# Shaping a minibinder against a grass GIY-YIG domain-containing protein

An isoleucine in a loop of the target, flanked by an aspartate and a histidine, sat at the heart of this site, with long arginine and lysine side chains of the binder resting against it. The target was a GIY-YIG domain-containing protein from Poaceae, possibly a single domain of it, and the binder was an 87-residue minibinder. All structures and outcomes described here were computed predictions, not experimental measurements.

Target sequence: MTLTAAFRAAKIPRALPPKRGEAAASGDPSAGAAKGKAPPPWCVYLISSSRIPRTYVGVTTDFPRRLRQHNGELKGGAKAASAGRPWNLACLVEGFVSKSEACEFESKWKNISRKMSRKRTEPSVESVLQHRQAALSKVETSMDCIHLQIKWHSS

Starting binder sequence: SIYIPFETLVEMLGNADKMSEEEMKNIFELYLRSQGYSDFTIRIKELGSKVFFKAEGLNPYIKYRKLIVDRKTGEVELIITYKFPNQ

A model of the two together, with the target as the first chain:
Amino acid sequence: MTLTAAFRAAKIPRALPPKRGEAAASGDPSAGAAKGKAPPPWCVYLISSSRIPRTYVGVTTDFPRRLRQHNGELKGGAKAASAGRPWNLACLVEGFVSKSEACEFESKWKNISRKMSRKRTEPSVESVLQHRQAALSKVETSMDCIHLQIKWHSS
Amino acid sequence: SIYIPFETLVEMLGNADKMSEEEMKNIFELYLRSQGYSDFTIRIKELGSKVFFKAEGLNPYIKYRKLIVDRKTGEVELIITYKFPNQ
């Protein structure tokens, strides 16, 4: 039995008239200087192997590139990943405000996954994903996740 | 009863840059009640230009509904997350 599935409702983005900019309101030159380059968006990902019943949780600012690295299409993939190639995205978590928040989320997800008891049955892709889903639900109760978007992908 | 489609919710949030969190929450409550829900709670978090409204307790099948309003761009996003049956 699958514990959770996240579904997204249809989005209908609607442009509003733009606010008058802060520069027009302030006139303060230091306000403009504080806005250099935006920091990269951090995400936490869960990937699953297409060959063996294994999963991996990681953190990155560029998931497409990171997936290519794990799949051996680019340098820098985990050495242990070669046995399970190709890897596919199972879940992507976005909306982190900092690297520290993303790393905390990643660490909690890994730790809770490791500590949770497992069924004494032959592993399958479904069973290892269900284990990660159950662990993620526990992370959600232990962290403030209101601003996070948790996106599950079928494969 | 009066059903409120998503497009009407977006229109009601059309001046989000000038609306309080409470005004937007009341609109989201109205929307949810128009969908047939009555015993839910909404938690609010404002982060940068975005305001997040997370509604829980809607029914046994829905984990939560989330409304996300960007005061700067006016974008409105509505998300539903389900529980699986019997859990």

At the start, binder Arg43, Lys45 and Lys54 surrounded that isoleucine, target Ile146. Binder Lys45 also formed a salt bridge with target Asp144 and a hydrogen bond with His147. Further salt bridges joined binder Lys63 to target Glu140 and binder Glu77 to target Arg8. A script made each candidate from the best design so far.

## The sheet facing the target's Ile146 loop

With R65I, predicted binding came out stronger than for the starting design. Neither arginine nor isoleucine held a steady target contact at this position in the binder's third strand, and binder Phe84 lost its packing on target Thr2, so the contacts did not explain the gain. Isoleucine generally suits β-strands and may have steadied the sheet. The mutation was carried forward.

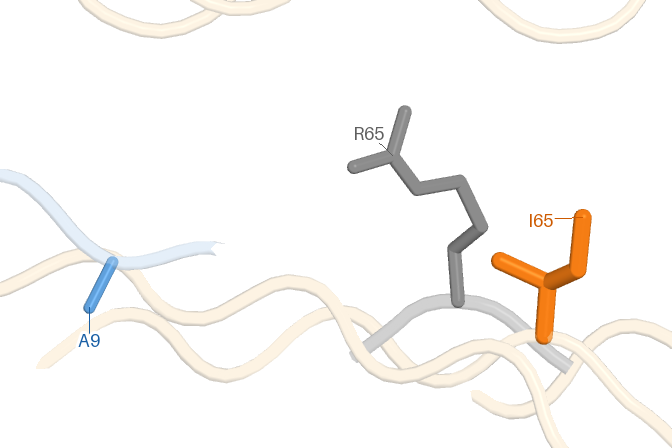
R65I is shown near target Ala9, with the old side chain in gray, the new one in orange and target residues in blue. Only one of the repeated predictions is pictured each time, with dashes for its possible hydrogen bonds; the text counts only contacts that most of the models share.

Compared with the best design so far, the candidate carrying I44T showed essentially no change in predicted affinity. Both side chains at this first-strand position only grazed target Ile146. Neighboring binder Arg43 stopped packing against Ile146, apparently at little cost. Ile44 was retained.

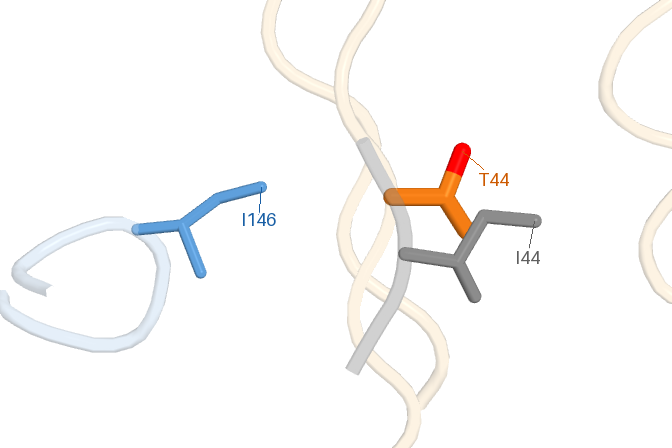
I44T is shown beside target Ile146.

Carrying K54Q+K66M, the binder formed a predicted interaction far weaker than that of the best design so far, and it could not be placed reliably on the target. Lys54, in the second strand, had lain against target Ile146, while Lys66, in the third, had hydrogen-bonded to the backbone of Ile146 and Leu148. A methionine side chain cannot donate such bonds, a plausible cause, although neither mutation was tested alone. Both lysines stayed.

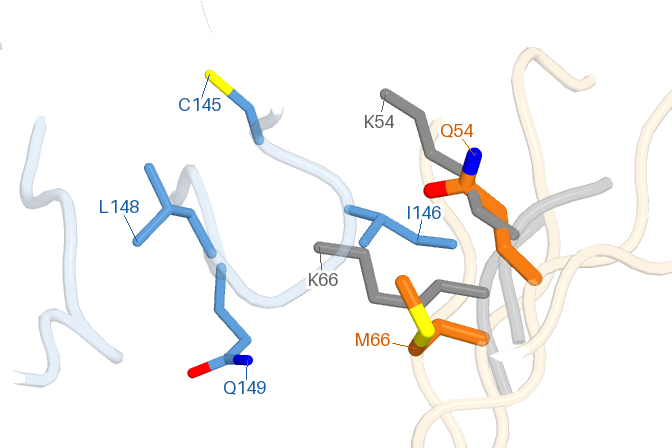
K54Q+K66M is shown with target Cys145, Ile146, Leu148 and Gln149.

## The rim of the interface and the binder's helices

With K72E+T81E, the computed affinity fell, and the pair was dropped. Binder Lys72, in a loop, had brushed target Arg14, whereas Glu72 found no steady partner. In the fourth strand, Thr81 had grazed target Thr4, and Glu81 did little more, grazing Thr4 and Ala5. Binder Arg43 also came away from target Ile146, and binder Phe84 from target Trp152. Two new negative charges without partners may have been a poor trade.

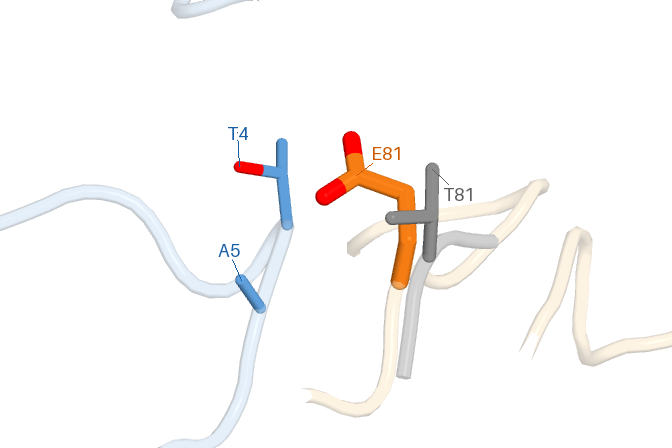
T81E is shown beside target Thr4 and Ala5.

When Q35K was assessed, the candidate was predicted to perform like the best design so far. Neither glutamine nor lysine engaged the target from this position in the binder's second helix, so the added charge presumably had nothing to act on. It was not adopted.

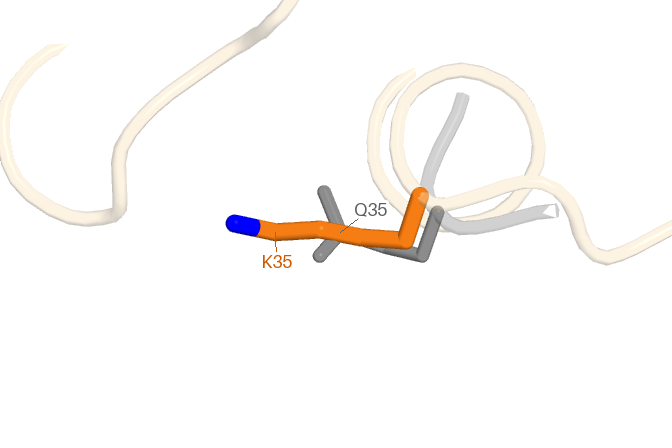
Q35K is shown with no target residue close enough to be drawn.

Incorporating N15D+F84L was predicted to boost affinity. Position 15, in the binder's first helix, made no steady contact before or after. In the binder's terminal loop, Phe84 had packed against target Gln133 and Trp152, and the smaller Leu84 kept only Gln133.

Elsewhere, binder Tyr64 gained a hydrogen bond to target Glu140. Binder Lys66 moved a hydrogen bond from the backbone of target Ile146 to that of Cys145 and settled against Ile146, while binder Leu47 left target Val97. This rearrangement may have supplied the gain, but neither mutation could be credited alone. Both were carried forward.

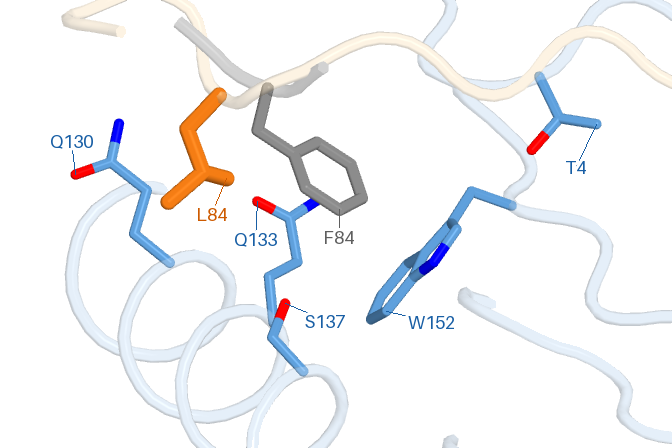
F84L is shown among target Thr4, Gln130, Gln133, Ser137 and Trp152.

With P5G, modelled binding came out weaker than for the best design so far. This loop position just before the first helix held no steady target contact in either form. Yet binder Lys63 and Tyr64 lost their hydrogen bonds to target Ser137 and Glu140, and Lys66 switched back from target Cys145 to Ile146. Replacing rigid proline with flexible glycine may have loosened the binder. Pro5 was kept.

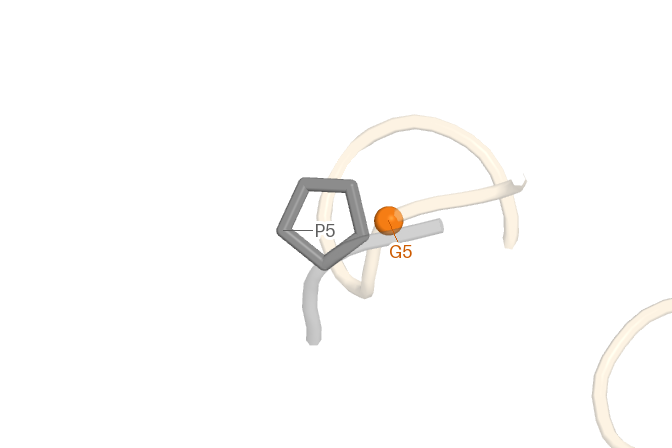
P5G is shown with no target residue within drawing distance.

## The strands along the target's loop and N-terminal segment

Compared with the best design so far, the candidate carrying K45L+V76Q showed a large loss of predicted affinity. Leu45 still rested on target Ile146 and His147 but could make neither the salt bridge to Asp144 nor the hydrogen bond to His147. In the fourth strand, Gln76 preserved valine's backbone pairing with target Ala9. The hydrogen bonds of binder Lys63, Tyr64 and Lys66 changed as they had with P5G, while Leu84 reached target Met1. Losing lysine's charged tip seemed the likeliest cause, though V76Q may have contributed. Both mutations were discarded.

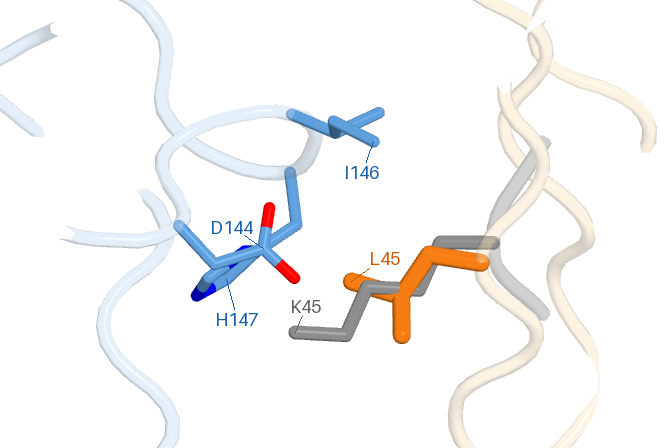
K45L is shown against target Asp144, Ile146 and His147.

Carrying D70Y+I79F, the binder formed a modelled interaction weaker than that of the best design so far. Position 70, in the third strand, had no steady contact either way. In the fourth, Ile79 had lain against target Gln149 and Lys151, whereas Phe79 met Thr4, Ala6 and Lys151. Binder Ile80 gained packing on target Phe7 and binder Thr81 a hydrogen bond to target Thr4, but binder Glu77 lost its salt bridge to Lys151. The bulky ring may have disturbed that pairing. The candidate was set aside despite its new contacts.

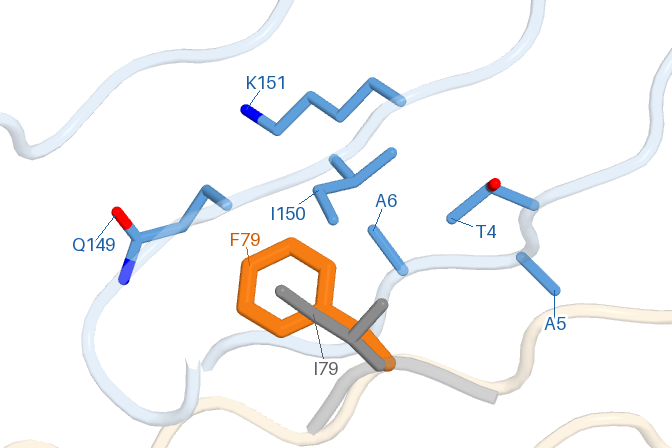
I79F is shown with target Thr4, Ala6, Gln149, Lys151 and their neighbors.

## The helices and charges near the target's N-terminal segment

With V10L+D15G, the expected affinity fell, and neither first-helix mutation was kept. Val10 had packed against target Ala9, but Leu10 had no steady contact, and position 15 still had none. The binder shifted on the target: its Phe6 left Ala9, its Glu75 no longer packed against Arg8, its Leu47 regained Val97, and its Lys66 hydrogen bond returned to Ile146. Leucine may have fitted poorly, or glycine may have destabilized the helix.

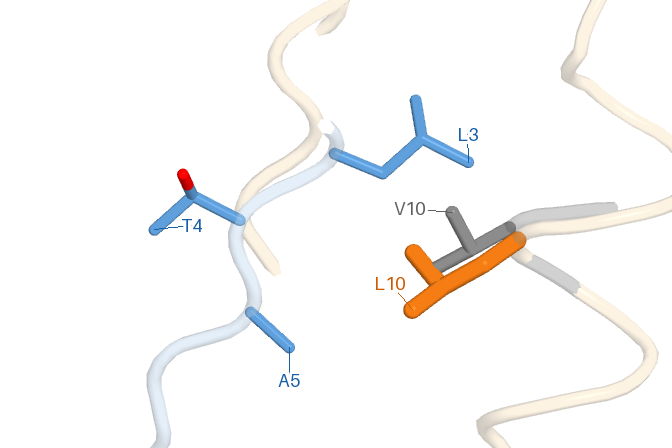
V10L is shown with target Leu3, Thr4 and Ala5, the old binder laid onto the new pose.

When D15M+K18D was assessed, the candidate was predicted to underperform the best design so far by a wide margin, and it was dropped. Neither position 15 nor loop position 18 touched the target steadily before or after, so the contacts offered no explanation. One possibility was an effect on the binder's own fold around the end of its first helix.

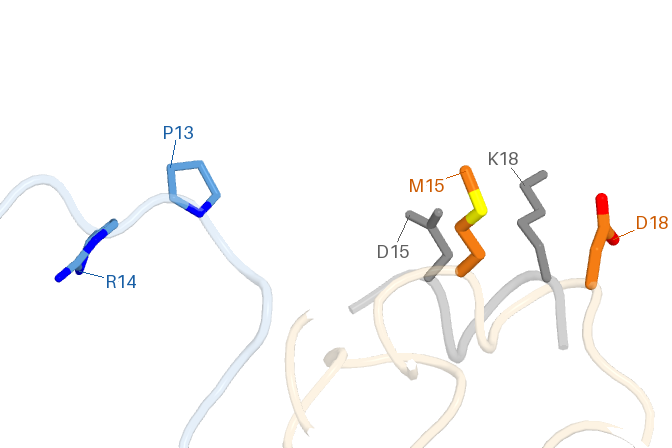
D15M+K18D is shown near target Pro13 and Arg14.

Incorporating K72E+E77K was predicted to reduce affinity. Position 72 had no steady contact in either form. Glu77, in the fourth strand, had formed salt bridges with target Arg8 and Lys151, whereas Lys77 merely skimmed Arg8 and Ala9. The binder shifted, its Phe6 trading target Phe7 for Ala10, its Val10 trading Ala9 for Ile12, and its Lys63 losing Ser137. A positive charge between two basic target residues probably caused repulsion, although K72E was never tested alone. The pair was rejected.

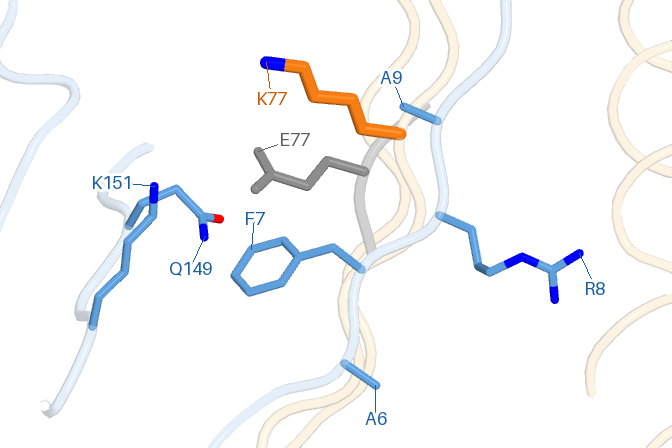
E77K is shown with target Arg8, Ala9, Lys151 and nearby residues.

## The second helix and the binder's loops

With M24L+L30E, predicted binding came out stronger than for the best design so far. Both positions lay in the second helix, without steady target contacts before or after. The only new contact was binder Tyr64 packing against target Glu140, so any benefit was probably indirect and could not be assigned to either mutation. Both were carried forward.

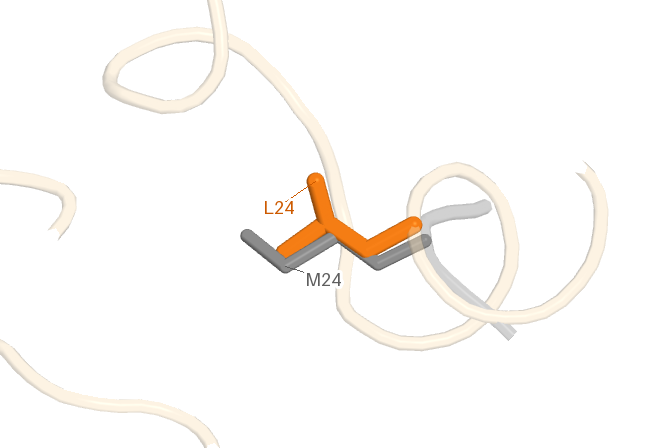
M24L is shown with no target residue near enough to appear.

Compared with the best design so far, the candidate carrying K18E showed a loss of computed affinity. Neither residue contacted the target steadily, leaving the cause unclear. Still, this mutation came alone, and the earlier candidate containing K18D had also fared poorly, suggesting that this binder loop preferred lysine to an acidic residue. Lys18 stayed.

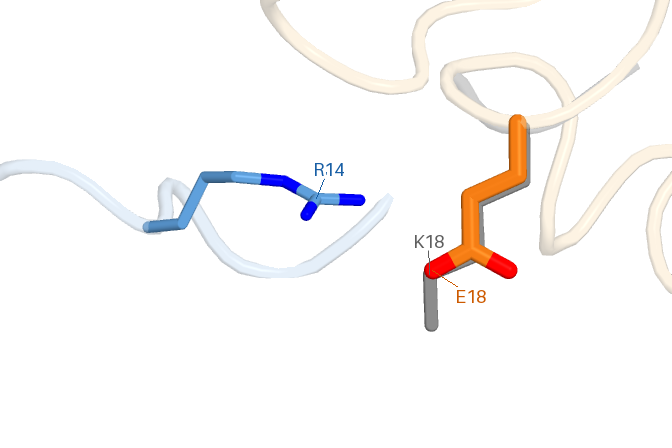
K18E is shown near target Arg14.

Carrying I68V+L84K, the binder formed a predicted interaction that roughly matched that of the best design so far. In the third strand, Ile68 and Val68 both just reached target Gln149. Leu84 had nestled against target Leu3, Gln133 and Ala134, while Lys84 only brushed Leu3 and Gln133. The backbone of binder Lys83 gained a hydrogen bond to Gln133 and binder Pro85 gained packing on Leu3, which may have compensated. The pair was not adopted.

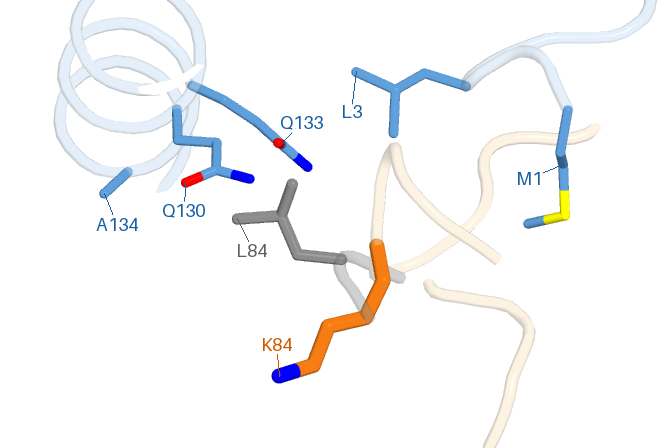
L84K is shown among target Met1, Leu3, Gln130, Gln133 and Ala134.

## The whole interface

The best design overall carried N15D+M24L+L30E+R65I+F84L. It was predicted to bind far better than the starting design, and its interface was modelled with confidence.

Final binder sequence: SIYIPFETLVEMLGDADKMSEEELKNIFEEYLRSQGYSDFTIRIKELGSKVFFKAEGLNPYIKYIKLIVDRKTGEVELIITYKLPNQ

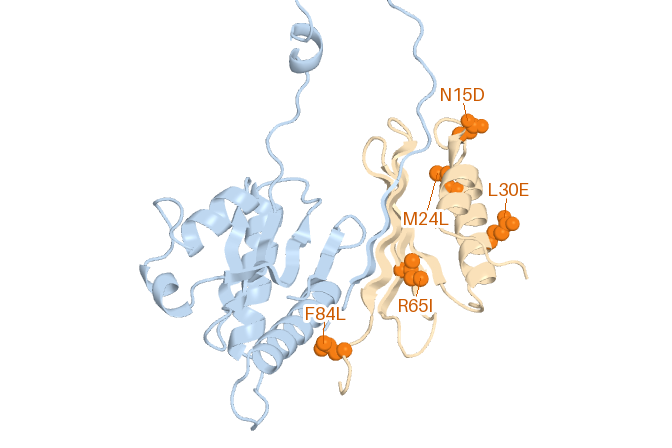
The final complex is shown with the target in pale blue, the binder in pale orange and the side chains that differ from the start as orange spheres.

The predictions favored a binder that met the target's Ile146 loop with both packing and polar bonds. Lysine suited binder positions 45 and 66, its aliphatic stem lying on Ile146 while its tip reached Asp144 and His147 or the loop backbone. Binder Arg43, Leu47, Phe52 and Lys54 completed the packing. Nearby, binder Lys63 and Tyr64 supplied hydrogen-bonding partners for target Ser137 and Glu140.

Along the binder's fourth strand, Val76, Leu78, Ile80 and Tyr82 paired backbone to backbone with target Ala9, Phe7, Ala5 and Leu3. Here the predictions favored acidic side chains at binder positions 75 and 77, facing target Arg8 and Lys151, and compact branched ones at 10 and 79, with binder Phe6 lying against the target strand. Position 84 appeared more forgiving.

The predictions disfavored candidates that replaced the lysines around Ile146, reversed the charge at binder position 77 or enlarged residue 10 or 79, though each of these changes came with a second mutation. Glycine at 5 and glutamate at 18 were unfavorable on their own, whereas isoleucine at 65 helped. Most retained mutations made no steady target contact, suggesting that the predictions favored preserving the charged interface while refining the scaffold behind it.